The target was an arsenate reductase from Alphaproteobacteria, possibly a single domain of it. The binding site centred on a β-strand flanked by loops and a helix.

Target sequence: MDNIKIYHNPKCSKSREALKLLNNKGLTIDIVLYMVNRLTYNDLKLILNKLNITPNELIRKNEKKYKELISIKNNPTDDDLINFMIDHPNLIQRPIVEIDGKIVVARPPEKILDLIKSNMSP

Starting nanobody (VHH) sequence: QVQLVESGGGPVEAGGSLRLSCAASGRTSDIFAMAWFRQAPGKEREFLSVLLFDFGFTSIADSVKGRFTMSRDPAKITVYLQMNGLKPEDTAVYYCAAGKASPYIRYSTPSFYGDWGQGTQVTVSS

Backbone model:
């Protein structure tokens, strides 16, 4: 189990719980600080494809910024939503954990345990 | 440029303890991560532990978990490796390493670290 990645927001309690869970399992983790270095359009497309969800399912709709953006741009397209998340990374649901090519939004963080079980190597 | 100086190595009997220190000097404000690695003869450098200063994250390699503990001096850029229950297989040169801020943190990989100490020898006799 050698390709473990977390898209991490240190200010988010669920993201910290996910990182702690992985660390407590003795796993070595590549940490992506997506709030510091923005994800590209292609990064988000890949994440969405691996998650098998739409941009509408990934974007956090309870944020004040989201409500502002949709009030300005009525009926946003999938591309609009991806660009919202590029420009405002706090709109991306978190944490996102990838283990050996399989990926989840870890809410609740216990979903990581299921991902670990499904990627167990001999 | 950061200079790292390890100290505290030496001979020790199996079951014993040692405390390694690594003092950083120079452009220490650029340090985002400090880590301990070791290298036994004929082997590659092995990751032991890391401290990421910005969010207080620490990790310790599973192979030494429960025996080794990493800590820091809150007043200085100095890190410690407390090593208990030492075994002959812990015999190695122990290295301190420092890394700069990066949005992609591969803390267990030697190439992540731009600055290295000269190492301190730990020799555990049976």
């Amino acid at each position: 189990m050698d390709n473990i990645k977390i898209y991490h927001n240190p200010k988010c309690s669920k993201s910290r719980e996910a990182l702690k869970l992985l660390n407590n399992k003795g796993l070595t983790i590549d940490i992506v600080l997506y709030m510091v270095n923005r994800l590209t359009y292609n990064d988000l497309k890949l994440i969405l494809n691996k998650l098998n969800i739409t941009p509408n399912e990934l974007i956090r709709k309870n944020e004040k910024k989201y409500k502002e953006l949709i009030s300005i741009k009525n009926n946003p397209t999938d591309d609009d939503l991806i660009n919202f998340m590029i420009d405002h990374p706090n709109l991306i649901q978190r944490p996102i954990v990838e283990i050996d090519g399989k990926i989840v939004v870890a809410r609740p963080p216990e979903k990581i345990l299921d991902l670990i079980k499904s990627n167990m190597s001999p | 440029q950061v200079q790292l100086v390890e100290s505290g190595g030496g001979p020790v009997e199996a079951g014993g303890s040692l405390r390694l220190s690594c003092a950083a000097s120079g452009r220490t404000s650029d340090i985002f991560a400090m880590a301990w690695f070791r290298q036994a003869p004929g082997k590659e450098r092995e990751f032991l532990s890391v401290l990421l200063f910005d969010f207080g994250f620490t990790s310790i390699a599973d192979s030494v978990k429960g025996r080794f503990t990493m800590s820091r001096d809150p007043a200085k850029i100095t890190v410690y490796l407390q090593m208990n229950g030492l075994k002959p297989e812990d015999t190695a040169v122990y290295y301190c390493a420092a890394g700069k801020a990066s949005p992609y943190i591969r803390y267990s990989t030697p190439s992540f670290y731009g600055d290295w100490g000269q190492g301190t020898q730990v020799t555990v006799s049976s």

Residues were numbered sequentially along each chain, without an antibody scheme. The target's strand comprised D30, I31 and V32, and its helix supplied L19, N23 and N24. The binder's CDR3 lay along the strand, while CDR2 met the helix and the target loop around P10. All structures and binding outcomes were computed, and none was measured.

When A101→M and P110→E were applied to the starting nanobody, the initial working design, predicted binding stayed about flat. Neither original residue had a consistent target contact. M101 reached the target's L33 and V36, while E110 remained unengaged. The added packing brought no net benefit, and neither mutation was kept.

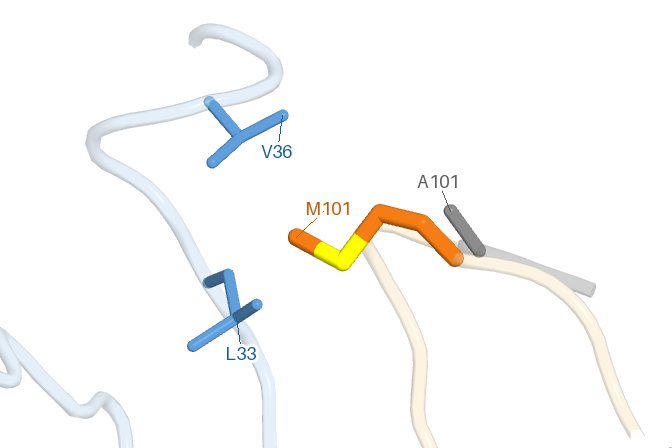
Binder mutation A101→M is shown beside target L33 and V36, with the old side chain gray, the new one orange and target residues blue. Dashes in these pictures mark polar contacts in a single prediction; the text follows the consensus of the predictions, so the two can differ.

Given F57→H and S108→G, expected binding was greatly diminished. F57 had rested against target L19 and N23, and S108 against target T28. The mutant could not be placed reliably and was discarded. Histidine, being smaller and more polar, may have covered L19 poorly, and glycine may have loosened CDR3.

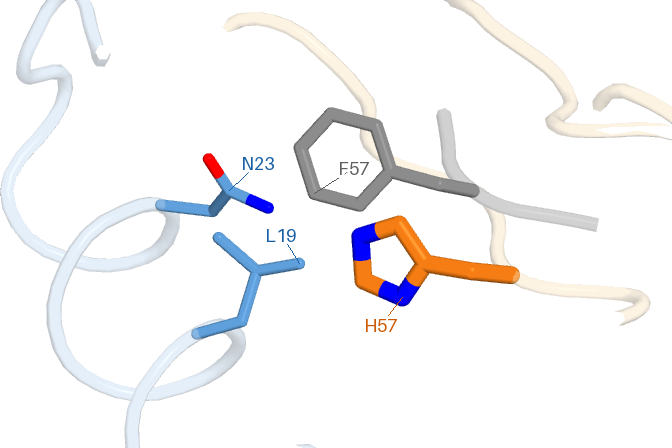
Binder mutation F57→H is shown with target L19 and N23.

With S59→L and I105→Y in place, predicted binding was far weaker than for the working design, which was retained. S59 had hydrogen-bonded to target N23, which a leucine side chain cannot do. I105 had paired its backbone with target I31 and nestled against I31 and L33, where tyrosine may have been too bulky. No dependable binding geometry emerged.

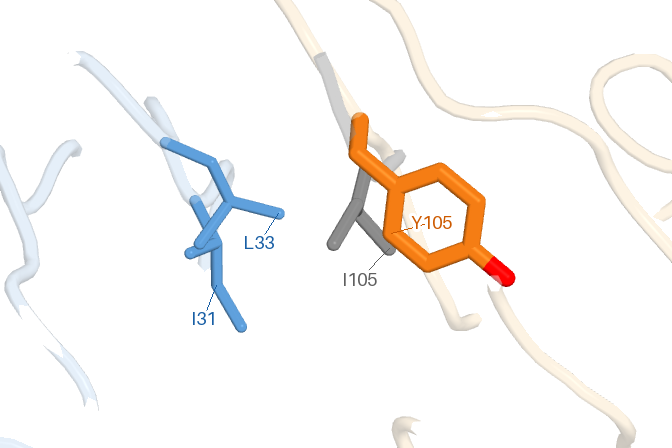
Binder mutation I105→Y is shown with target I31 and L33.

When Y104→I and R106→D were applied, predicted binding fell sharply. Y104 had leaned on target V32, and R106 had formed a salt bridge with target D30. Aspartate would set like charges together, a plausible reason why this rejected mutant had no well-defined placement.

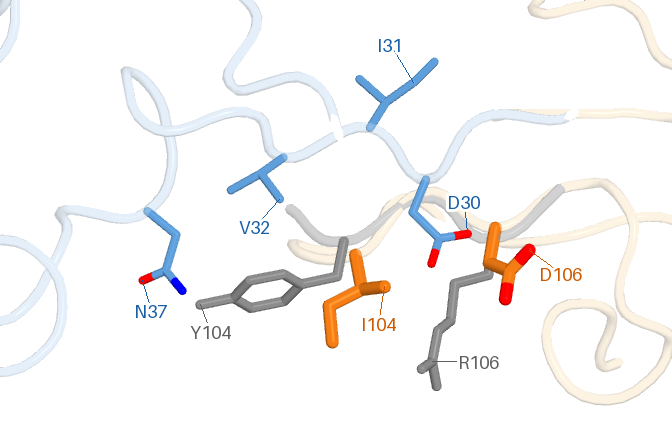
Binder mutations Y104→I and R106→D are overlaid on the earlier design's pose, with target D30, I31, V32 and N37.

Given I105→Y and R106→S, expected binding was much reduced, and the pair was dropped. The complex was too uncertain to assign new contacts. Serine could not replace the salt bridge to target D30, and tyrosine may again have crowded target I31 and L33.

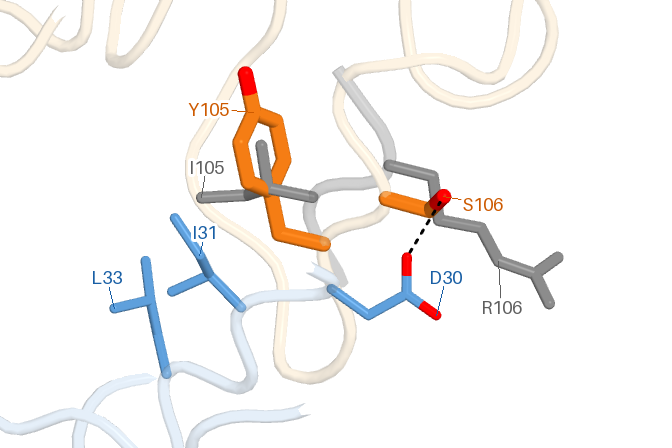
Binder mutations I105→Y and R106→S are shown with target D30, I31 and L33.

With F57→E and S102→A in place, modelled binding was far weaker. S102 had only grazed target L33, so the likelier cause was a charged side chain replacing the ring that covered target L19 and N23. The mutant found no convincing orientation and was set aside.

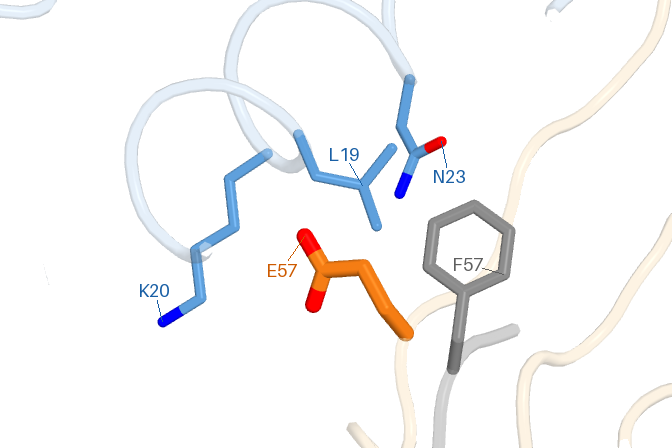
Binder mutation F57→E is shown with target L19, K20 and N23.

When F55→Y and S59→I were applied, predicted binding dropped steeply, and neither was kept. F55 had contacted target H8, P10 and L33, where an added hydroxyl might have fitted badly. Isoleucine also lacked the hydroxyl with which S59 bonded to target N23. The mutant's own contacts could not be established.

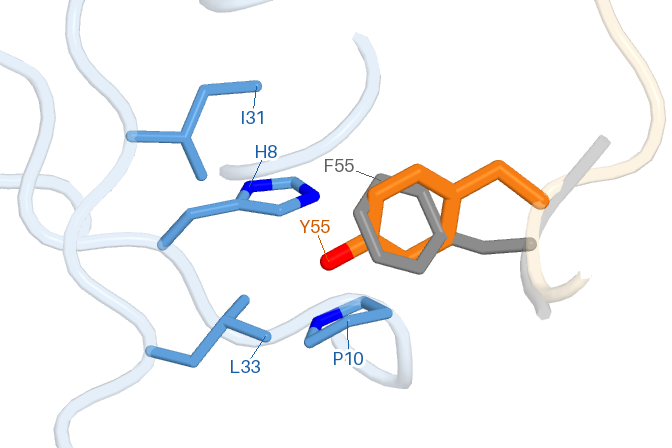
Binder mutation F55→Y is overlaid on the earlier design's pose, with target H8, P10, I31 and L33.

Given L52→I and Y107→L, expected binding was severely diminished. L52 had merely brushed target I31, whereas Y107 had spanned target T28, I29 and I31 and hydrogen-bonded to the I29 backbone. Losing that ring and hydroxyl was probably the greater cost. The mutant gave no trustworthy complex and was discarded.

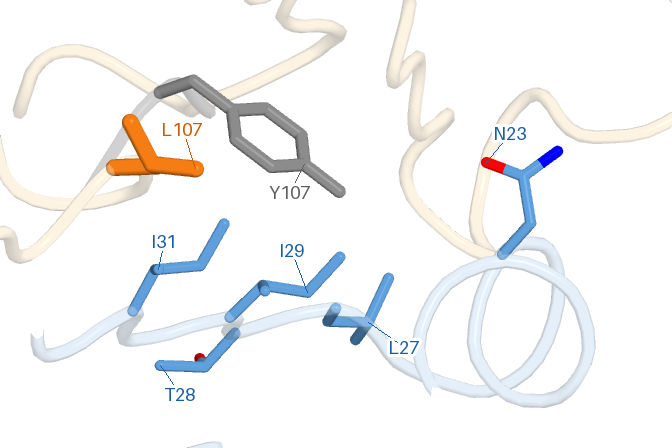
Binder mutation Y107→L is shown with target N23, L27, T28, I29 and I31.

With F57→Y and Y107→N in place, predicted binding was far weaker, leaving the working design unchanged. Asparagine was perhaps too short to reach the backbone of target I29, and Y57 would add a polar group near target L19. The mutant's placement was unresolved, and either mutation could have been responsible.

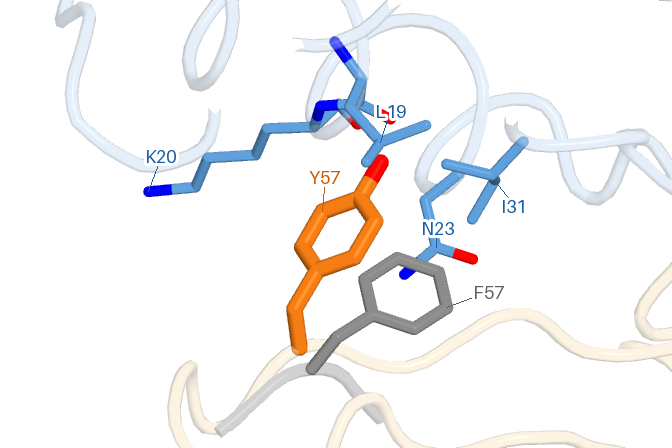
Binder mutation F57→Y is shown with target L19, K20, N23 and I31.

When Y104→L and T109→R were applied, predicted binding rose, and this mutant became the working design. Where Y104 had rested on target V32, L104 only skimmed D30, I31 and V32. Position 109, previously unengaged, gained a salt bridge to target D30. Extra positive charge beside this acid may have outweighed the lighter packing, although neither mutation was tested alone.

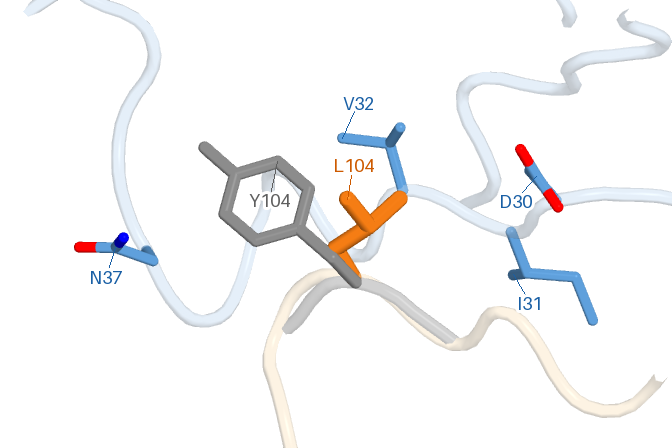
Binder mutation Y104→L is shown with target D30, I31, V32 and N37.

Given F55→V and R106→N, expected binding was greatly diminished, and the pair was rejected. V55 still met target P10 but no longer reached L33, while neutral N106 lost the salt bridge and scarcely contacted target D30. New packing of binder F32 against target L33, and of binder L104 against target D30, evidently did not compensate.

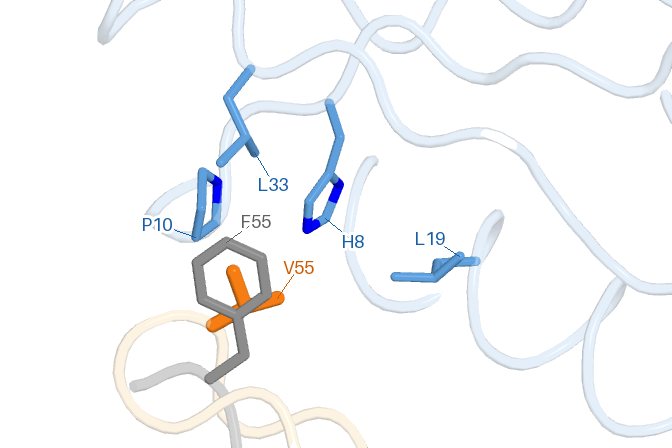
Binder mutation F55→V is shown with target H8, P10, L19 and L33.

With L52→M and F57→R in place, predicted binding was far weaker than for the working design. L52 had made only marginal contact with target I31, so suspicion fell on the flexible, charged arginine replacing the ring against target L19 and N23. The mutant could not be positioned with confidence and was dropped.

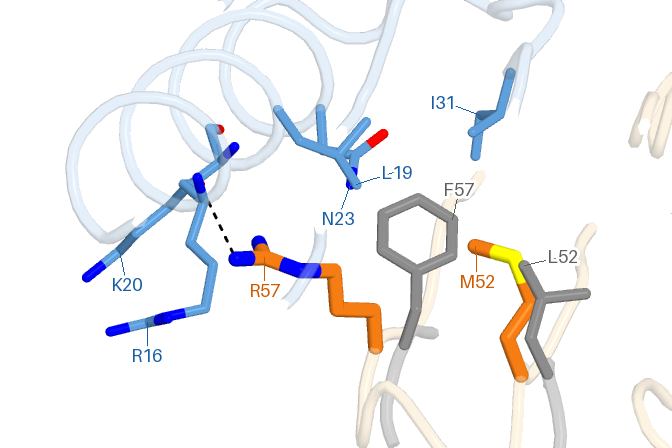
Binder mutations F57→R and L52→M are shown with target R16, L19, K20, N23 and I31.

When A101→I and S108→A were applied, predicted binding went up, and both were carried forward. Unlike A101, I101 reached target L33, while A108 preserved the contact with target T28. Added hydrophobic packing may have helped, but methionine had also reached L33 without net gain, so side-chain shape or the accompanying mutations probably mattered.

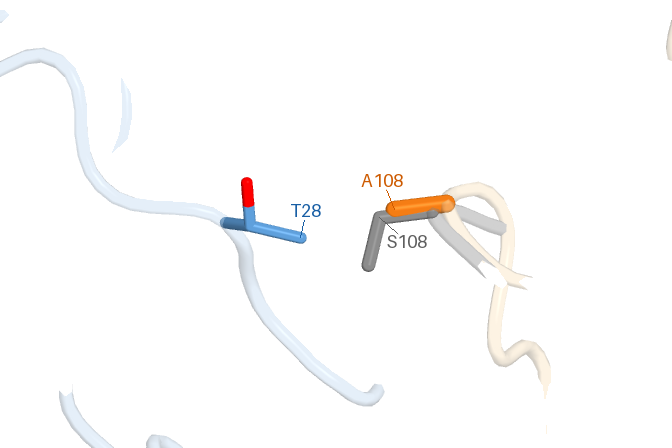
Binder mutation S108→A is shown with target T28.

Given F55→L and P103→G, expected binding improved, and both entered the working design. L55 retained target P10 but gave up H8 and L33. G103 kept the backbone hydrogen bond to target L33 and lost the packing against N37, and binder A108 no longer rested on target T28. These contact losses did not explain the gain.

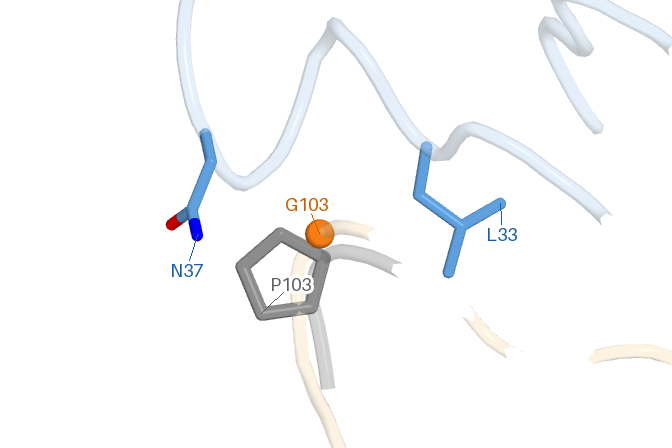
Binder mutation P103→G is shown with target L33 and N37.

With I105→L and Y107→I in place, predicted binding was far weaker, and the working design stood. L105 preserved the backbone bond to target I31 and the packing against I31 and L33. I107, however, only grazed target I29, losing the hydrogen bond to its backbone and the contacts with T28 and I31. This suggested that removing the tyrosine was the main cost. A hydrogen bond regained between binder K65 and the backbone of target N24 did not offset it.

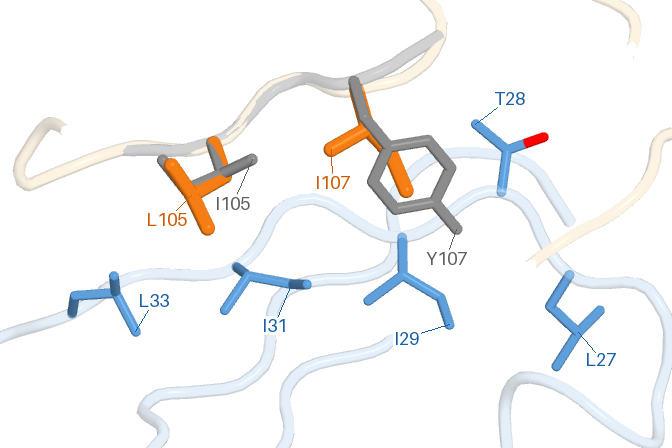
Binder mutations I105→L and Y107→I are shown with target L27, T28, I29, I31 and L33.

The best design overall carried F55→L, A101→I, P103→G, Y104→L, S108→A and T109→R. Its predicted binding was far better than that of the starting nanobody, and its interface was modelled with confidence.

Final sequence: QVQLVESGGGPVEAGGSLRLSCAASGRTSDIFAMAWFRQAPGKEREFLSVLLFDLGFTSIADSVKGRFTMSRDPAKITVYLQMNGLKPEDTAVYYCAAGKISGLIRYARPSFYGDWGQGTQVTVSS

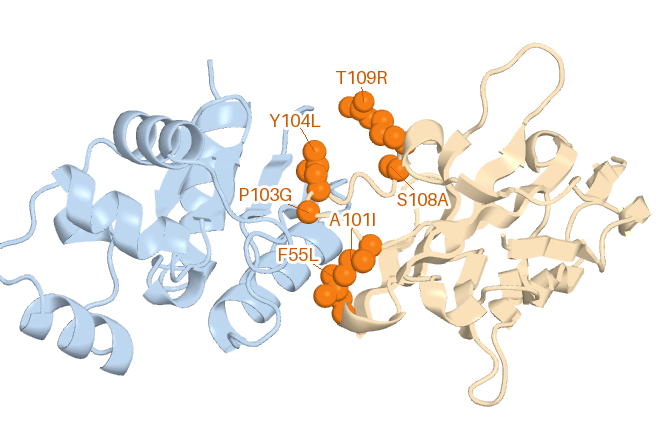
The final complex is shown with the target pale blue, the binder pale orange and side chains that differ from the start as orange spheres.

Taken together, the predictions favored a binder whose CDR3 backbone bonded to target L33 and I31 through positions 103 and 105. Around that pairing, they favored isoleucine at 101 and 105 against these hydrophobic residues, arginine at 106 opposite target D30, and tyrosine at 107 for both packing and a hydrogen bond to the backbone of target I29. In CDR2, they favored phenylalanine at 57 over target L19 and N23, hydrogen bonds to N23 from S59 and the T58 backbone, and leucine at 55 against target P10. Smaller residues were accommodated at binder positions 103, 104 and 108. Arginine at 109 accompanied a predicted gain, although its salt bridge was not among the final contacts.

The predictions disfavored mutants with polar or charged groups at binder position 57, aliphatic residues at 59, tyrosine at 105, no positive charge at 106, or no tyrosine at 107. Because every mutation was made as part of a pair, these single-position preferences remained inferences.